Mutations in a minibinder against ribosomal RNA large subunit methyltransferase H

The target is ribosomal RNA large subunit methyltransferase H from Parvularculaceae.

Target sequence: MFRLSIAAAGKDRGTPTAEMTGTYLDRASGMARGLGIDGPSLHVIEAPKALSGPERQAREAELLLGAVPPGDGIILLEERGKNMKSRDIAALIEKHRDDGAGGLHFMIGGADGFGSALTKDHPQVRGTLSFGAATWPHMLCRVMLAEQLYRAMTLLAGHPYHRD

Starting binder sequence: MKLSDEDLDEFAKQFSQAKNPKDFERAFEYLVRIADEKDFEEKYLDWFQENFPDVDSSLGYVFLDLFIAFKRR

Predicted complex (target, then binder):
Amino acid sequence: MFRLSIAAAGKDRGTPTAEMTGTYLDRASGMARGLGIDGPSLHVIEAPKALSGPERQAREAELLLGAVPPGDGIILLEERGKNMKSRDIAALIEKHRDDGAGGLHFMIGGADGFGSALTKDHPQVRGTLSFGAATWPHMLCRVMLAEQLYRAMTLLAGHPYHRD
Amino acid sequence: MKLSDEDLDEFAKQFSQAKNPKDFERAFEYLVRIADEKDFEEKYLDWFQENFPDVDSSLGYVFLDLFIAFKRR
Repeated sequence: MFRLSIAAAGKDRGTPTAEMTGTYLDRASGMARGLGIDGPSLHVIEAPKALSGPERQAREAELLLGAVPPGDGIILLEERGKNMKSRDIAALIEKHRDDGAGGLHFMIGGADGFGSALTKDHPQVRGTLSFGAATWPHMLCRVMLAEQLYRAMTLLAGHPYHRD
Repeated sequence: MKLSDEDLDEFAKQFSQAKNPKDFERAFEYLVRIADEKDFEEKYLDWFQENFPDVDSSLGYVFLDLFIAFKRR
């Protein structure tokens, strides 16, 4: 089955953002099986607290990359990424699945972002994503992405959740 | 209680400054205290579209769901 996931740096537990992320991903996974999709799942990594700056970013990138199968595609969620609407995100997932890719994994960096440690130049990175020009707190990015993955599943399944 | 554009702008400011889940929770606590679910829904979606015209409007519902989750805690 085609693998779909979010890989994110930084723990978030026991908060409404964490709960809602889980709720959206549970709904999405319930629909995804009928679409030939395994997931979406959430993988959270945490670099040692002693690290900071570029060293922490490098460790986070290592842990994020280790969380996904070699050869699977990666989409970086970053401020200057491609501004995609819900139908664009659904079409992206559909294309990779239908082209026979092993999986597609959306990555959210830590509080300081990816820096130069993980960029669109990495051979597994297939694109970038943003939710407009605004700078979003990374915990909200996680919730927003989870909701958009659920919405993408509803679009692919033909369910009436999405409203243009 | 009725939300003003200034209330939503202050929320957006506090929201953009959040560094961790507790900061994020505090930003919503202000809004939850001054607005009910219906008032927030009626005012917020128009405000969101006007202030983030480059963002897919479907993402506006994420903030609504978050507000409801915080309101009902």

All structures and effects on binding described here are computed, not measured.

Step 1. Mutating D to W at loop position 56 makes predicted binding much weaker. The aspartate lies against target K85 and hydrogen-bonds to the backbone of target S86, whereas the variant cannot be placed reliably. A bulky indole probably fits this polar site poorly.

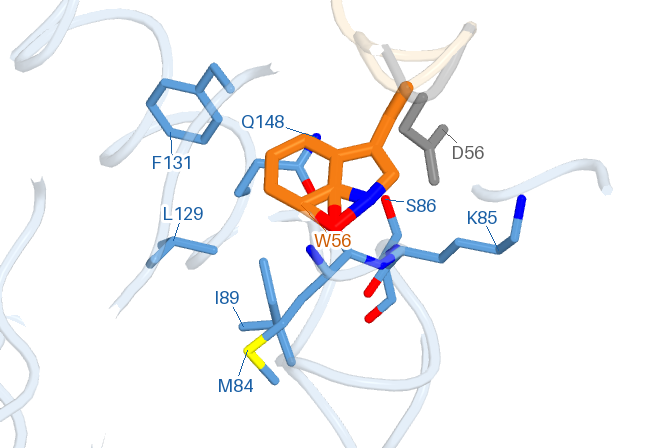
D to W at position 56, with the old side chain gray, the new one orange, and target residues including K85 and S86 blue. Each close-up shows one of several predicted models, with close polar atoms joined by dashes; only those that persist from model to model count as bonds in the text.

Step 2. With L to Y at position 59 in helix 4, the design is inferior by the score. Leucine nestles against target F131, M144 and Q148. The variant's binding mode is uncertain, perhaps because this largely nonpolar site cannot accommodate a ring with a hydroxyl.

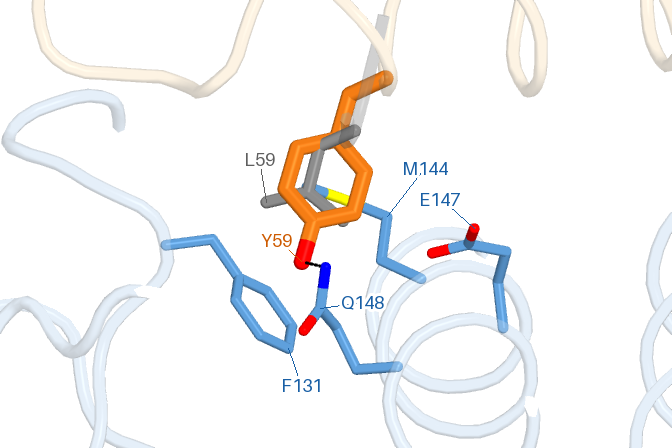
L to Y at position 59, beside target F131, M144 and Q148.

Step 3. F to H at loop position 52 gives stronger predicted binding and becomes the running best. Histidine keeps the contact with target W136 but loses target A134, while binder F15 parts from W136. A smaller, more polar ring may suit this spot, though the lost contacts do not explain the gain.

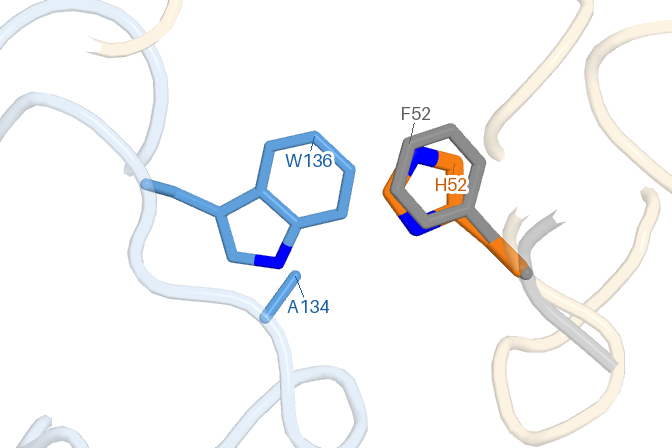
F to H at position 52, beside target A134 and W136.

Step 4. Predicted binding is far weaker after V to K at loop position 55. Valine only grazes target F131, G132 and W136, and the lysine variant has no dependable placement. A long, charged side chain may be hard to house beside these aromatic rings.

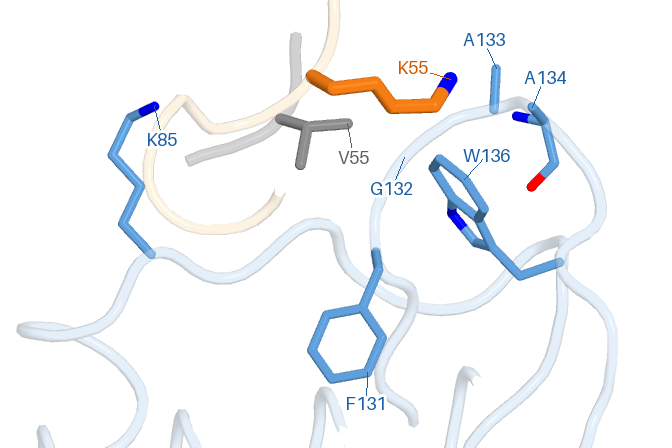
V to K at position 55, near target K85, F131 and W136.

Step 5. A to W at loop position 18 is markedly inferior by the score. Alanine rests on target P137, while tryptophan yields no convincing complex, suggesting that there is little spare room.

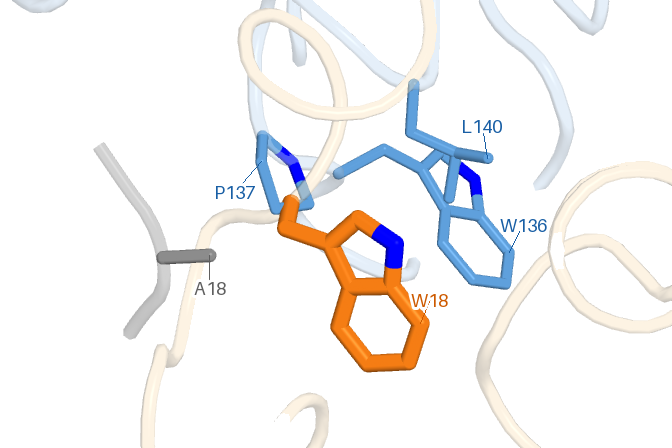
A to W at position 18, overlaid on the earlier pose near target W136, P137 and L140.

Step 6. Changing H to L at position 52 leaves predicted binding much weaker. Leucine still touches target W136, but binder F24 loses target M139 and binder S58 loses its hydrogen bond to target R151. A flat ring at 52 may seat the binder better than a branched chain does.

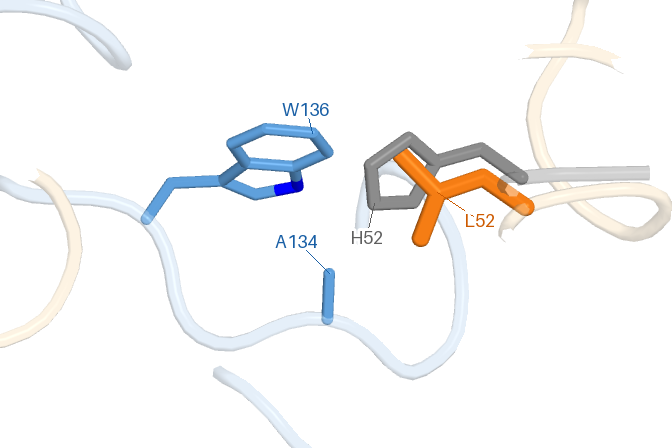
H to L at position 52, beside target A134 and W136.

Step 7. F to H at position 24 in helix 2, with F to Y at position 63 and F to L at position 70 in helix 4, is far inferior by the score. Beforehand, F24 contacts target P137, M139 and L140, F63 contacts target W136 and L140, and F70 meets target P16. The variant has no reliable binding mode. Added polarity on a hydrophobic surface is a plausible cause, but no single mutation can be blamed.

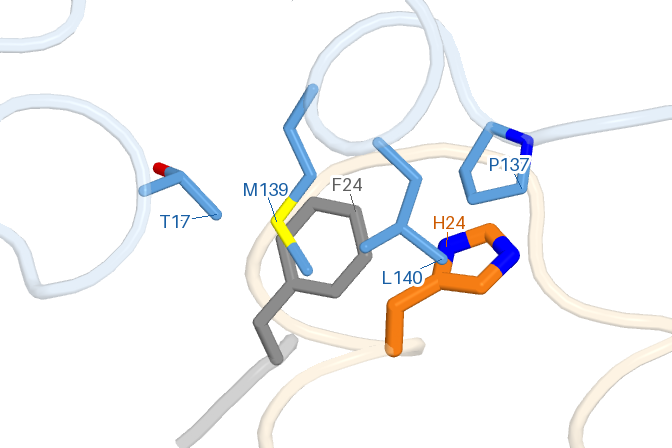
F to H at position 24, near target P137, M139 and L140.

Step 8. F to A at position 63 weakens predicted binding. Alanine no longer reaches target W136 and L140, so lost hydrophobic packing is the likely cost. Binder S58 also loses its hydrogen bond to target S86, and a new one from binder R73 to the backbone of target G14 apparently fails to compensate.

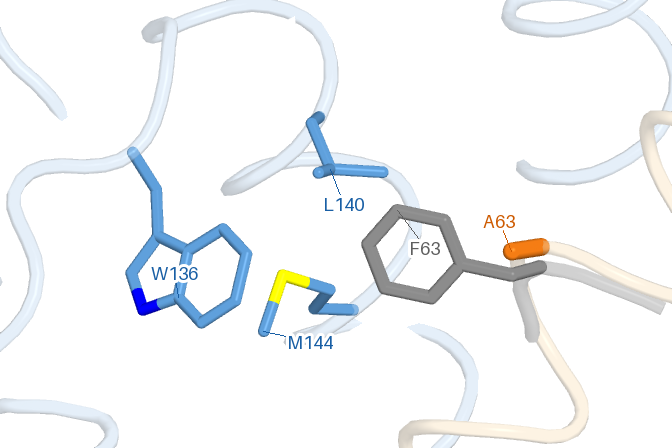
F to A at position 63, beside target W136, L140 and M144.

Step 9. F to L at position 15 in helix 1 is superior by the score and is carried forward. Phenylalanine lies against target P137 and L140, whereas leucine merely brushes P137. The contacts do not account for the improvement.

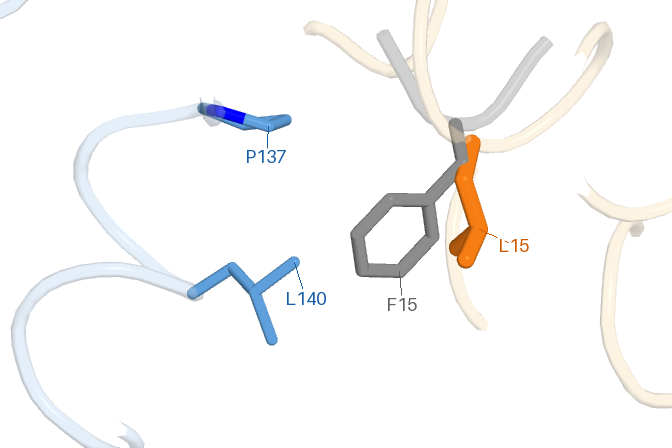
F to L at position 15, near target P137 and L140.

Step 10. Predicted binding is weaker with P to L at position 21 in helix 2. Leucine retains proline's contact with target M139 and adds target D12 and T15. Touching more of the target does not help in this design, for reasons that remain unclear.

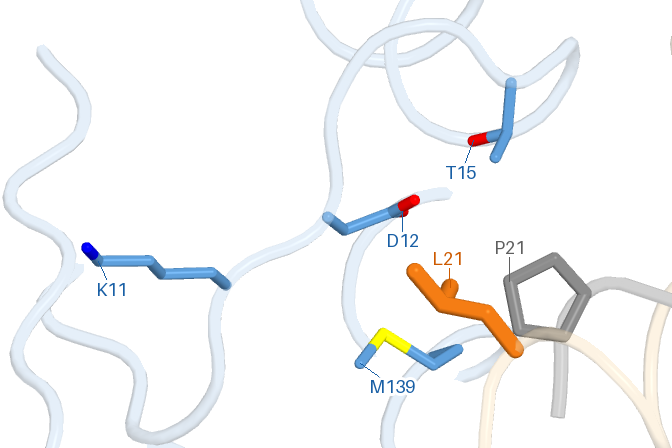
P to L at position 21, near target D12, T15 and M139.

Step 11. Combining D to L at position 54, D to Y at position 56 and Y to F at position 61 makes predicted binding far weaker. In the running best, loop residue D54 hydrogen-bonds with target N83 and A133, D56 with target S86, and Y61 in helix 4 with the backbone of target R163. The variant cannot be positioned with confidence, possibly because it removes both carboxylates and the hydroxyl of Y61 at once.

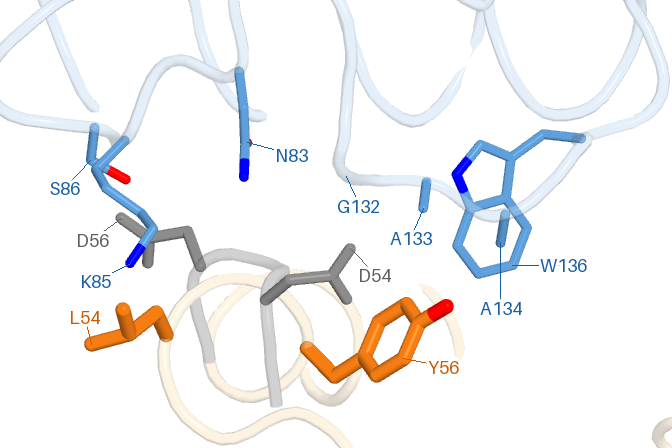
D to L at position 54 and D to Y at position 56, overlaid on the earlier pose near target N83, S86 and A133.

Step 12. D to N at position 56 is inferior by the score. Asparagine hydrogen-bonds to target S86 and Q148 but gives up the S86 backbone bond and the contact with target K85. Binder S58 also loses its bond to S86. Since the two side chains are similar in size, the negative charge near K85 probably matters.

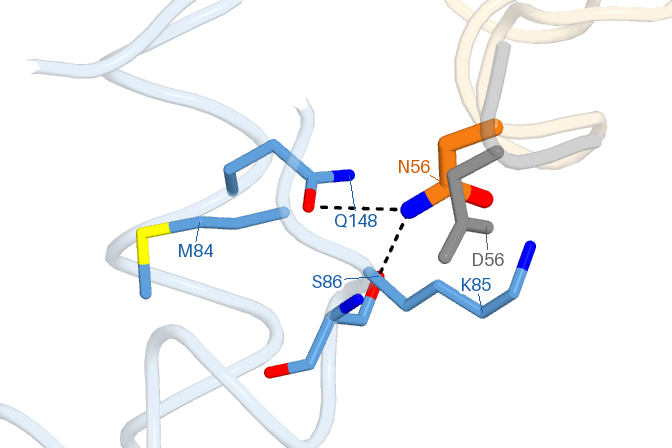
D to N at position 56, beside target K85, S86 and Q148.

Step 13. R to E at position 26 in helix 2 leaves predicted binding essentially unchanged and is not kept. Neither residue makes lasting contact with the target, which likely explains why charge reversal is tolerated.

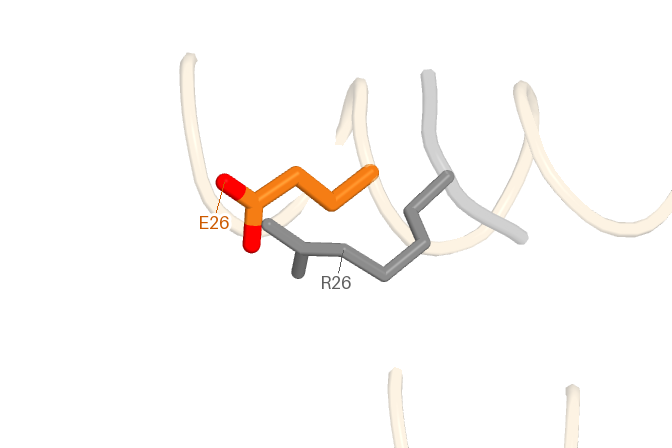
R to E at position 26, with no target residue close enough to draw.

Step 14. Together, N to V at position 20, Y to K at position 61 and R to E at position 73 are greatly inferior by the score. Loop residue N20 skims target M139, Y61 engages target R163, and terminal R73 touches target P16 and forms a salt bridge with target E19. The variant gives no trustworthy complex. Repulsion between like charges could arise at both 61 and 73, though the effects are not separated.

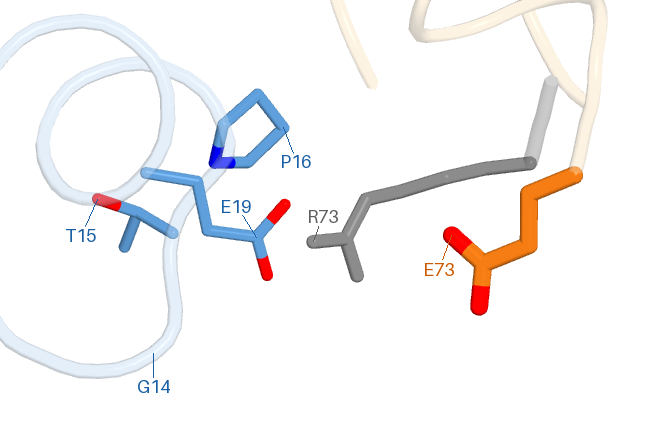
R to E at position 73, overlaid on the earlier pose near target P16 and E19.

Step 15. L to Y at position 15, K to E at loop position 19 and R to M at position 73 come out about level by the score, so the running best stands. Tyrosine reaches target W136 and L140, and binder F48 also gains W136. The new glutamate only grazes target H138 and M139, much as lysine grazes M139. Methionine keeps target P16 but forfeits the salt bridge, so gains and losses may cancel.

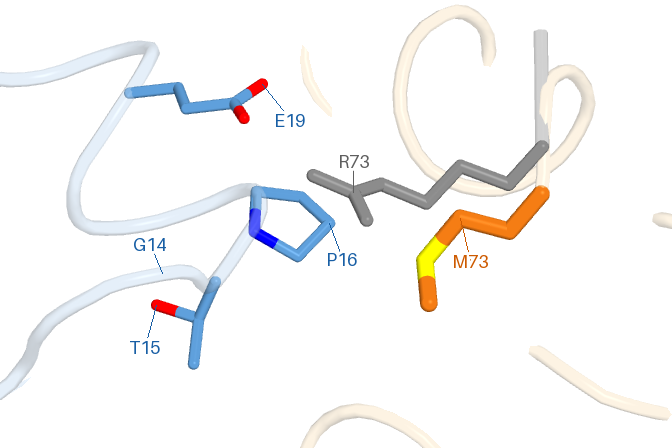
R to M at position 73, near target P16 and E19.

Step 16. F to I at position 24 makes predicted binding much stronger and joins the running best. The side chain's contact shifts from target L140 to target M139. Binder A18 now meets target P137, binder P21 meets target D12, and binder K19 forms a salt bridge with target D112. The smaller hydrophobic residue may let this whole segment settle closer.

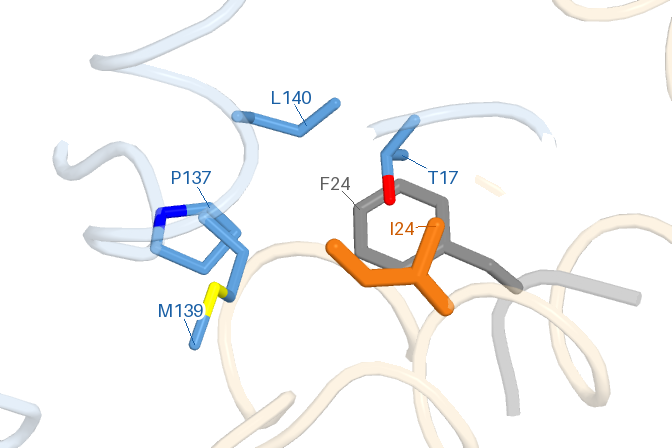
F to I at position 24, near target P137, M139 and L140.

Step 17. Predicted binding hardly changes with V to A at position 55, and valine stays. Alanine keeps glancing contacts with target K85 and F131 but not G132 or W136, while binder L66 gains target V143. This position seems to tolerate trimming far better than it tolerates lysine.

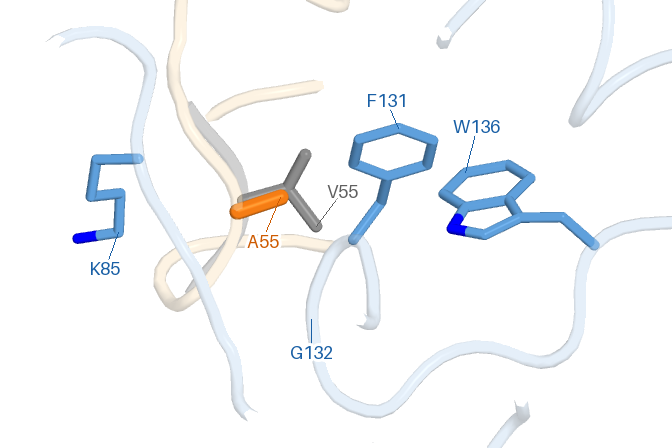
V to A at position 55, near target K85, F131, G132 and W136.

Step 18. D to E at position 65 in helix 4 is comparable by the score and is not adopted. Glutamate still touches target M20 but lacks the hydrogen bond to target Y24, and binder L66 gains target P16. That bond may be dispensable, or its loss may be offset.

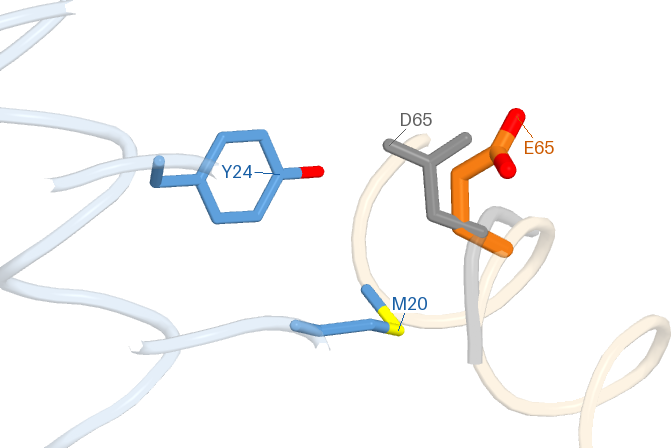
D to E at position 65, beside target M20 and Y24.

Step 19. P to L at position 21, L to V at position 64 and F to Y at position 70 together strengthen predicted binding, and all are kept. Position 21 still touches target D12 and M139, position 70 still touches target P16, and position 64 in helix 4 remains without a stable target contact. Binder K19 loses its salt bridge, and binder R73 loses a hydrogen bond to target G14. These contacts leave the gain unexplained. Because L21 alone is unfavorable in step 10, its effect may depend on I24 or be outweighed by the accompanying mutations.

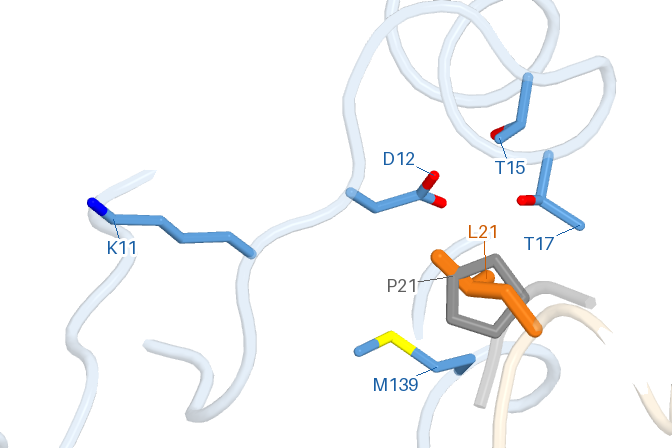
P to L at position 21, near target D12, T15 and M139.

The design from step 19 is the best overall, with far stronger predicted binding than the start. It carries L15, L21, I24, H52, V64 and Y70.

Final binder sequence: MKLSDEDLDEFAKQLSQAKNLKDIERAFEYLVRIADEKDFEEKYLDWFQENHPDVDSSLGYVFVDLFIAYKRR

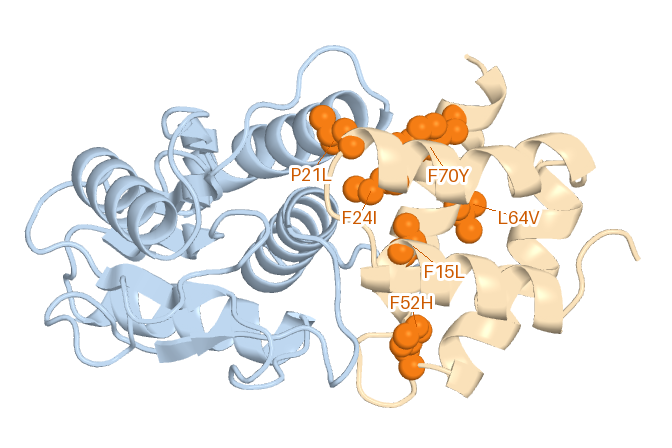
The final complex, with the target pale blue, the binder pale orange, and side chains that differ from the start as orange spheres.

The predictions favor a hydrophobic face on binder helix 4, with leucine at 59 against target F131 and M144, and phenylalanine at 63 against target W136 and L140. Binder V62, L66 and A69 extend this face, although they are untested. Beside it, they favor a polar anchor: aspartate at 56 against target K85 and S86, flanked by hydrogen bonds from binder D54 and S58. Around target W136 to L140, they prefer histidine at 52, leucine at 15 and especially isoleucine at 24 to phenylalanine.

The predictions disfavor tryptophan at 18 or 56, asparagine at 56, lysine at 55, leucine at 52, tyrosine at 59 and alanine at 63. Like charges facing target E19 and R163 also look unfavorable, though that evidence comes only from combined mutations.